Nanobody variants against a bacterial phospholipid-binding protein

The starting design is a 118-residue nanobody (VHH) modelled against a bacterial phospholipid-binding protein of the PBP family, or possibly one domain of it. All structures and effects on binding described here come from prediction, not from laboratory measurement.

Target sequence: MSLTLLSGVFRHDHHIPAKYTCDGEDTSPPLEWAGIPRGTRSLALVCDDPDAPGGTFHHWAVWDLPPETTFLEEGFSSPGAPGRFPEGTNDFGRPAYGGPCPPGGHGTHHYRFRLLALDVDHLDLPADATVTQVEEAAGGHVLAETELVGHYEREG

Starting nanobody: QVKLEESGGGLVQAGGSLRLSCAASGRSLSNYFVGWFRQTPGKERELVAAILRRSGSTHYADSVKGRFTISRDNAKSTVYLQMNSLKPEDTAVYYCAADGGGYFEDYWGPGTQVTVSS

Modelled complex:
Amino acid sequence: MSLTLLSGVFRHDHHIPAKYTCDGEDTSPPLEWAGIPRGTRSLALVCDDPDAPGGTFHHWAVWDLPPETTFLEEGFSSPGAPGRFPEGTNDFGRPAYGGPCPPGGHGTHHYRFRLLALDVDHLDLPADATVTQVEEAAGGHVLAETELVGHYEREG
Amino acid sequence: QVKLEESGGGLVQAGGSLRLSCAASGRSLSNYFVGWFRQTPGKERELVAAILRRSGSTHYADSVKGRFTISRDNAKSTVYLQMNSLKPEDTAVYYCAADGGGYFEDYWGPGTQVTVSS
């Protein structure tokens, strides 16, 4: 089975409900996956927006997920739940999920949730690693990658 | 520990319908990711439809959205794929798959051929 990433609250290439955005609770969406390949020793999950005016905007990174992990529950990224797994510093400046918040009137943005199955059990990263640093450290270790894309826009 | 077996494939004219069944033995699929995949010669298997393990939500490939429906009958330990308005491009071997989570255990049926003639 190919590595497959899905959400119970939005479908690939469809609208992300406001609950998971700056216009709502800004809560991380529930995510689940299947088809983790043999040889996987850890997983990383990243989210970015390539449509942002200043270039790709990084919303979330989680790394060092155990290879048996098959889901992240809604609100997995919470300020009150430290220490479960490392989270990267997003482009809002927080080590957490930051949801869609595109400029008003800028049209539809595409938010790419990407799951990386890695052949190492650990990425050697500082606690304040950025999403880009997580992606760079994972490079060369990726056994499989999949993506789930959500849409969001805000009125001007 | 889970054995999957597909049935219901065959030859059908474009615009027709088929219902695929995936019978599970050994264990209930109620806490599994279950999906239908299809494969044409020379291409990788693609996900057609799925029922998510945790949410129970259904997902569909864009190419089949609105035409195909996945469902589950837990009493019969069976997953279905209702395929309506079939097109020649739906011709493929269809595989049922299940993943119980967390242990690199995925189960596949042997596949069933669906052929859609114009």

Residues are numbered sequentially along each chain, not by an antibody scheme. The nanobody gathers F33 (CDR1), D99 and D106 (CDR3), and framework residues F37 and W108 around the target's N-terminal M1. CDR2 lies against target L6, E32, T70 and F71, while CDR3 follows the target from A34 through I36 and also reaches P67. Framework K65 sits near the similarly charged target R11. Each variant is made from, and compared with, the best design so far, called the parent.

(1) The first variant makes two CDR2 swaps, L to H at position 52 and S to K at position 55. In the parent, L52 rests on target L6 and E32, and S55 hydrogen-bonds to E32, including through the backbone. Predicted affinity is much lower, and the variant is dropped. The model finds no reliable placement for the nanobody. A polar ring may be a poor substitute for leucine beside target L6, but the two swaps cannot be separated.

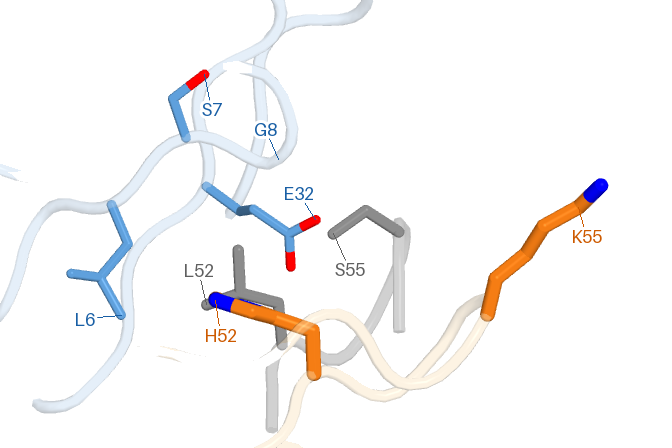
L to H at position 52 and S to K at position 55, overlaid on the parent's pose near target L6 and E32, with old side chains gray, new ones orange and target residues blue. Dashes in these pictures mark polar contacts in a single prediction; the text counts only contacts that most of the models share.

(2) A to E at position 98 changes a CDR3 residue that only grazes target M1. The swap is predicted to weaken binding and is not kept. The pose becomes uncertain, which so faint a contact does not explain. A longer, charged side chain might disturb the base of the nanobody's own loop.

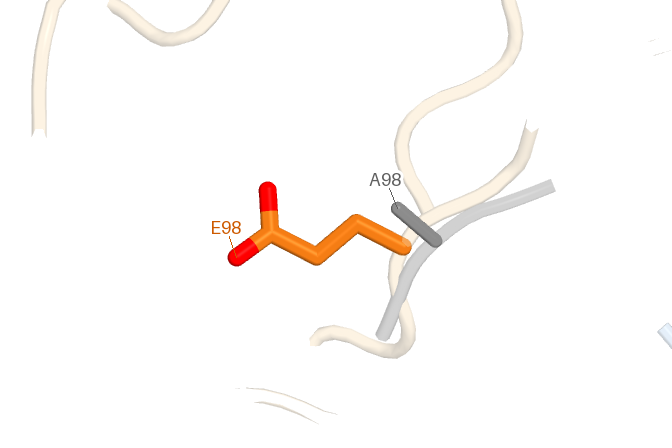
A to E at position 98, with no target residue near enough to be drawn.

(3) This variant combines R to E at position 54 with D to E at position 106. R54, in CDR2, makes a backbone hydrogen bond with target E32 and lies against E32 and F71. D106 touches target M1 and hydrogen-bonds to its backbone. Predicted affinity is essentially unchanged, so the parent stays. Both glutamates reproduce the old contacts. That a charge reversal beside target E32 is tolerated suggests that the positive charge of R54 contributes little.

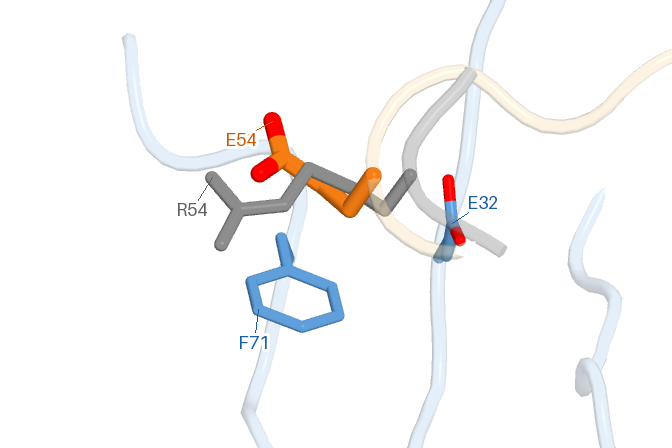
R to E at position 54, beside target E32 and F71.

(4) L to F at position 52 is made alone, replacing the leucine that contacts target L6 and E32. The variant underperforms in silico and is set aside. No dependable pose emerges. Phenylalanine is also hydrophobic, so the likely problem is shape: a broad, rigid ring may not fit where the branched leucine does.

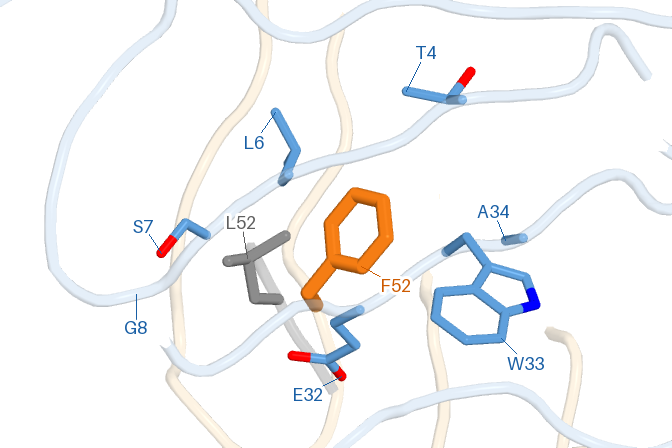
L to F at position 52, with target L6, E32, W33 and A34 nearby.

(5) F to L at position 33 is paired with L to Y at position 52. The parent's F33 lies on target M1 and A34, next to the patch covered by L52. The calculation strongly disfavors this variant, and the parent stands. The complex has no well-defined arrangement. Tyrosine plausibly shares phenylalanine's difficulty at 52, and losing the ring at 33 may add to the cost, though neither swap is isolated.

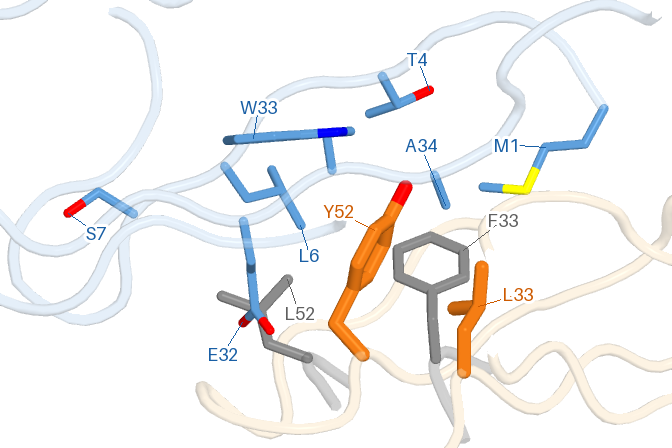
L to Y at position 52 and F to L at position 33, near target M1, L6, E32 and A34.

(6) Next come R to M at position 54 and H to S at position 59, both in CDR2. R54 contacts target E32 and F71, while H59 leans on target L6 and R11. The variant is predicted to bind about as well as the parent, which is retained. M54 keeps the backbone hydrogen bond and the packing, whereas S59 makes no consistent contact with the target. Unless the effects cancel, neither the arginine's charge nor the histidine's contacts appear essential.

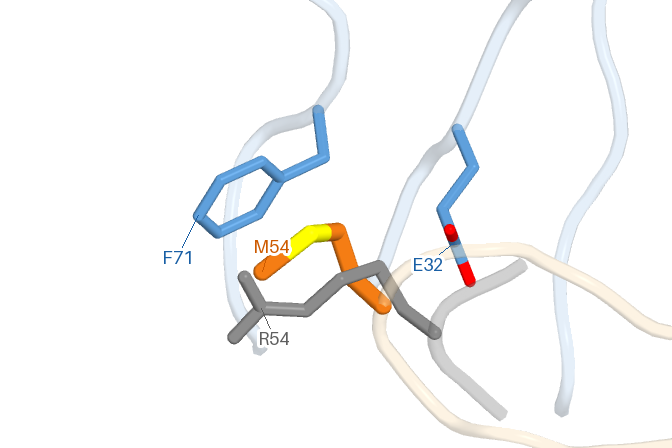
R to M at position 54, next to target E32 and F71.

(7) S to L at position 55 replaces the serine that bonds to target E32 through both its backbone and its side chain. The calculation shows no clear preference, and the swap is not adopted. L55 retains the backbone bond, gives up the other and settles against target P30. New nonpolar packing may offset the lost bond, or the side chain may simply matter little.

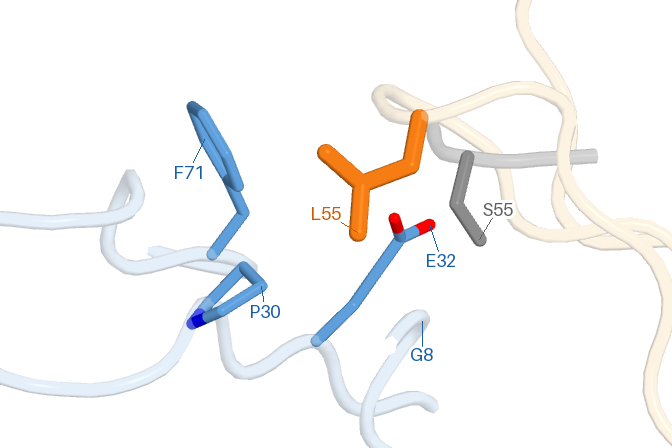
S to L at position 55, among target G8, P30, E32 and F71.

(8) This variant carries F to M at position 33 and R to L at position 53. F33 covers target M1 and A34, and R53, in CDR2, hydrogen-bonds to target T70. The pair is predicted to weaken binding sharply and is discarded. The model cannot place the nanobody with confidence. Methionine lacks the flat aromatic face and leucine has no side-chain hydrogen-bond donor, so either loss could be responsible.

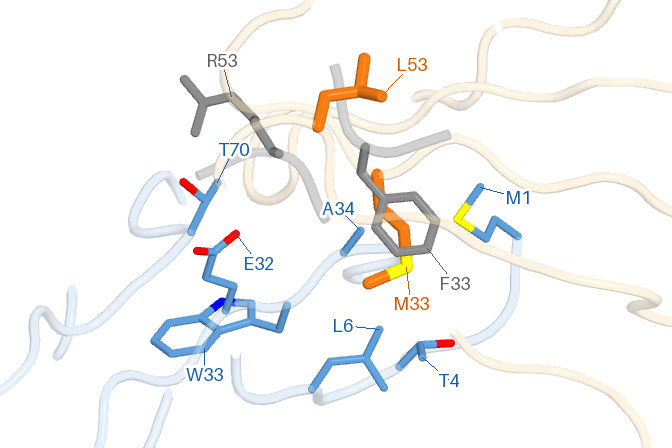
F to M at position 33 and R to L at position 53, near target M1, A34 and T70.

(9) Two CDR3 swaps follow, F to D at position 104 and D to T at position 106. F104 sits on target I36 and P67, and D106 contacts target M1 and bonds to its backbone. Predicted affinity is higher, and this variant becomes the parent. D104 lies against target R38, forms a salt bridge with it and makes a backbone-to-backbone hydrogen bond with I36. T106 still touches M1 but lacks the hydrogen bond. Pairing an acid with R38 is a plausible source of the gain, although neither swap is tested alone.

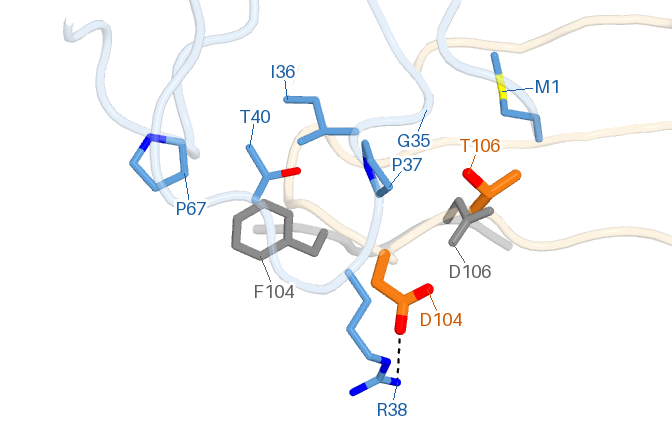
F to D at position 104 and D to T at position 106, with target M1, I36, R38 and P67.

(10) F to V at position 33 is combined with R to I at position 54. These alter the residue on target M1 and A34 and the one on target E32 and F71. The variant is predicted to bind far worse and goes no further. Its pose is unresolved. Every variant that replaces F33 shows a large predicted loss, which points to the ring. Each also carries a second swap, however, and here the branched isoleucine could strain CDR2.

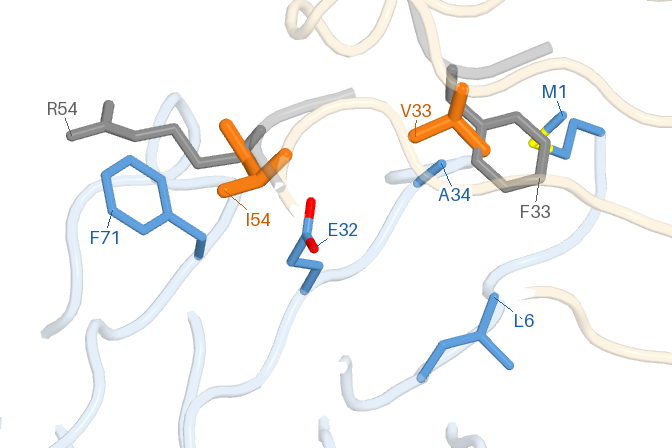
R to I at position 54 and F to V at position 33, near target M1, A34, E32 and F71.

(11) Y to P at position 103 changes the CDR3 residue that, in the current parent, occupies target I36 and P67. The variant outperforms the parent in silico by a wide margin and takes its place. P103 keeps both partners and also reaches target T40. A nonpolar side chain less bulky than tyrosine probably sits more snugly on this patch.

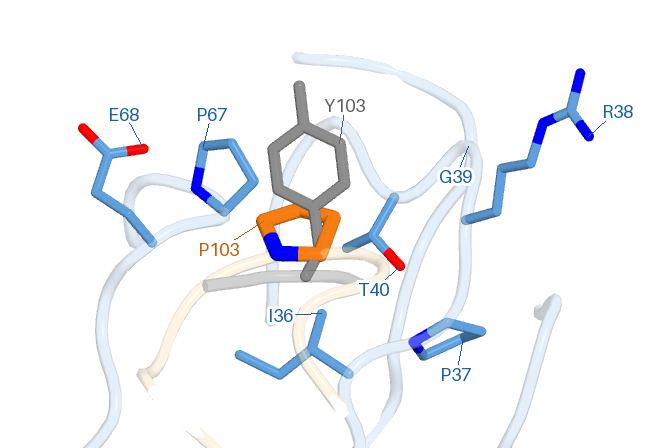
Y to P at position 103, facing target I36, T40 and P67.

(12) P to I at position 103 replaces the proline lying on target I36, T40 and P67. Predicted affinity holds about level, and proline is kept. I103 contacts I36 and P67 but not T40. Neither the T40 contact nor proline's rigid backbone therefore seems necessary, and what the two residues share is moderate size and aliphatic character.

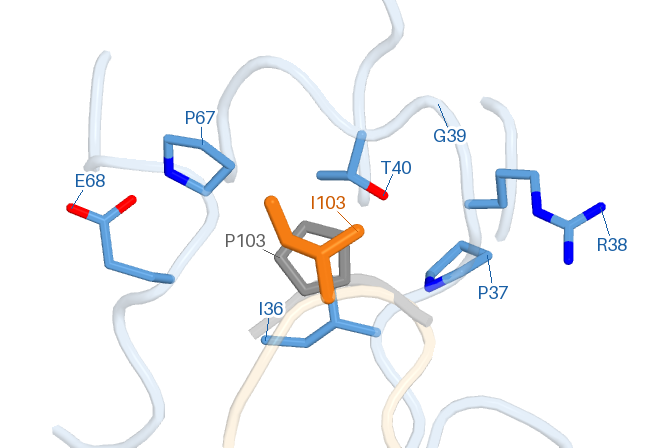
P to I at position 103, facing target I36, T40 and P67.

(13) R to Q at position 53 alters a residue that now hydrogen-bonds to target T70 and, through the backbone, to E32. The swap is predicted to leave binding much as it is, so the parent is unchanged. Q53 preserves both interactions. The position appears to call for a hydrogen-bonding side chain, with or without a positive charge.

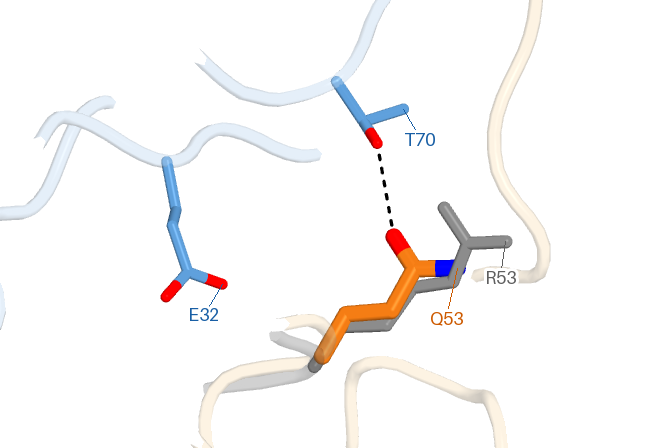
R to Q at position 53, beside target E32 and T70.

(14) R to S at position 54 shortens the side chain that lies along target E32 and F71 and whose residue makes a backbone bond with E32. This is predicted to strengthen binding, and the variant becomes the parent. S54 keeps the backbone bond and the F71 contact, and adds a side-chain hydrogen bond to E32. Elsewhere, nanobody S55 loses its bonds to E32, F33 gains contact with target L6, and R53 packs against target T70. A short hydroxyl side chain may let CDR2 seat more closely than the longer residues tried here do.

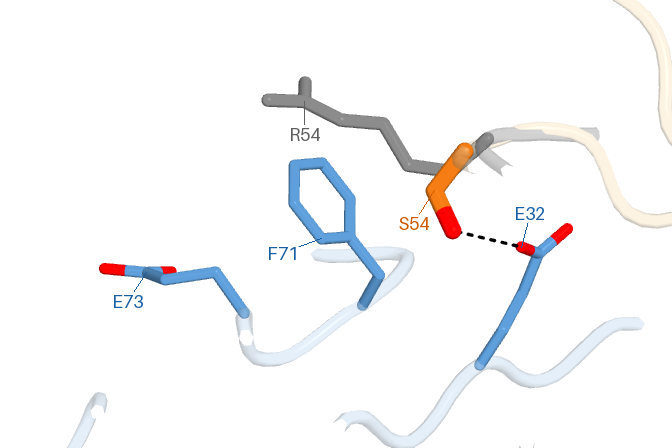
R to S at position 54, near target E32, F71 and E73.

(15) L to N at position 52 is made together with S to R at position 54. L52 contacts target L6 and E32, while S54 bonds to E32 and touches F71. The variant is disfavored by the calculation and is not retained. N52 hydrogen-bonds to E32 and packs against it but leaves L6, and R54 keeps only F71. Nanobody L47 also loses target L6, R53 its backbone bond to E32, and H59 its contact with target R11. Reduced cover of L6 may contribute, but restoring arginine undoes the previous gain and could itself explain the decline.

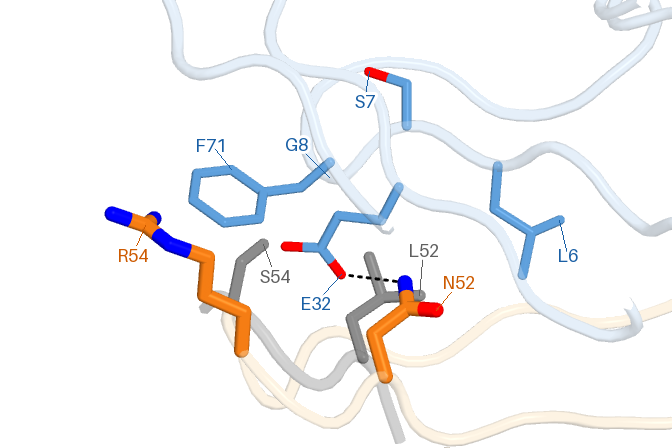
L to N at position 52 and S to R at position 54, near target L6, E32 and F71.

The best design overall is variant 14, which carries R to S at position 54, Y to P at position 103, F to D at position 104 and D to T at position 106. It is predicted to bind far better than the starting design, and its interface is modelled with confidence.

Final nanobody: QVKLEESGGGLVQAGGSLRLSCAASGRSLSNYFVGWFRQTPGKERELVAAILRSSGSTHYADSVKGRFTISRDNAKSTVYLQMNSLKPEDTAVYYCAADGGGPDETYWGPGTQVTVSS

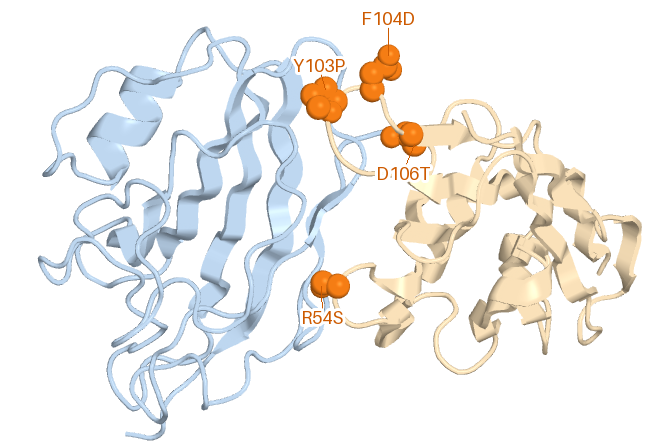
The whole final complex, with the target in pale blue, the nanobody in pale orange and the side chains that differ from the start as orange spheres.

For this target, the predictions favor nonpolar cover of M1, L6 and A34, supplied by nanobody F33 and L52 with framework F37, L47 and W108. Along target E32, T70 and F71, they favor CDR2 backbone hydrogen bonds, a polar donor such as arginine or glutamine at 53, and a small serine at 54. On target I36 and P67, they favor a moderately sized aliphatic residue at 103, proline or isoleucine. An aspartate at 104 that pairs with target R38 is also favored, though it is tested only alongside threonine at 106. Nanobody D99 bonds to the backbone of target G35 and D62 pairs with target R11, but neither is varied, and positions 55 and 59 appear to have some latitude.

The calculations argue against aromatic rings at 52, glutamate at 98 and tyrosine at 103 beside D104. They also caution against replacing F33 or putting a polar residue at 52, although that evidence comes only from paired swaps.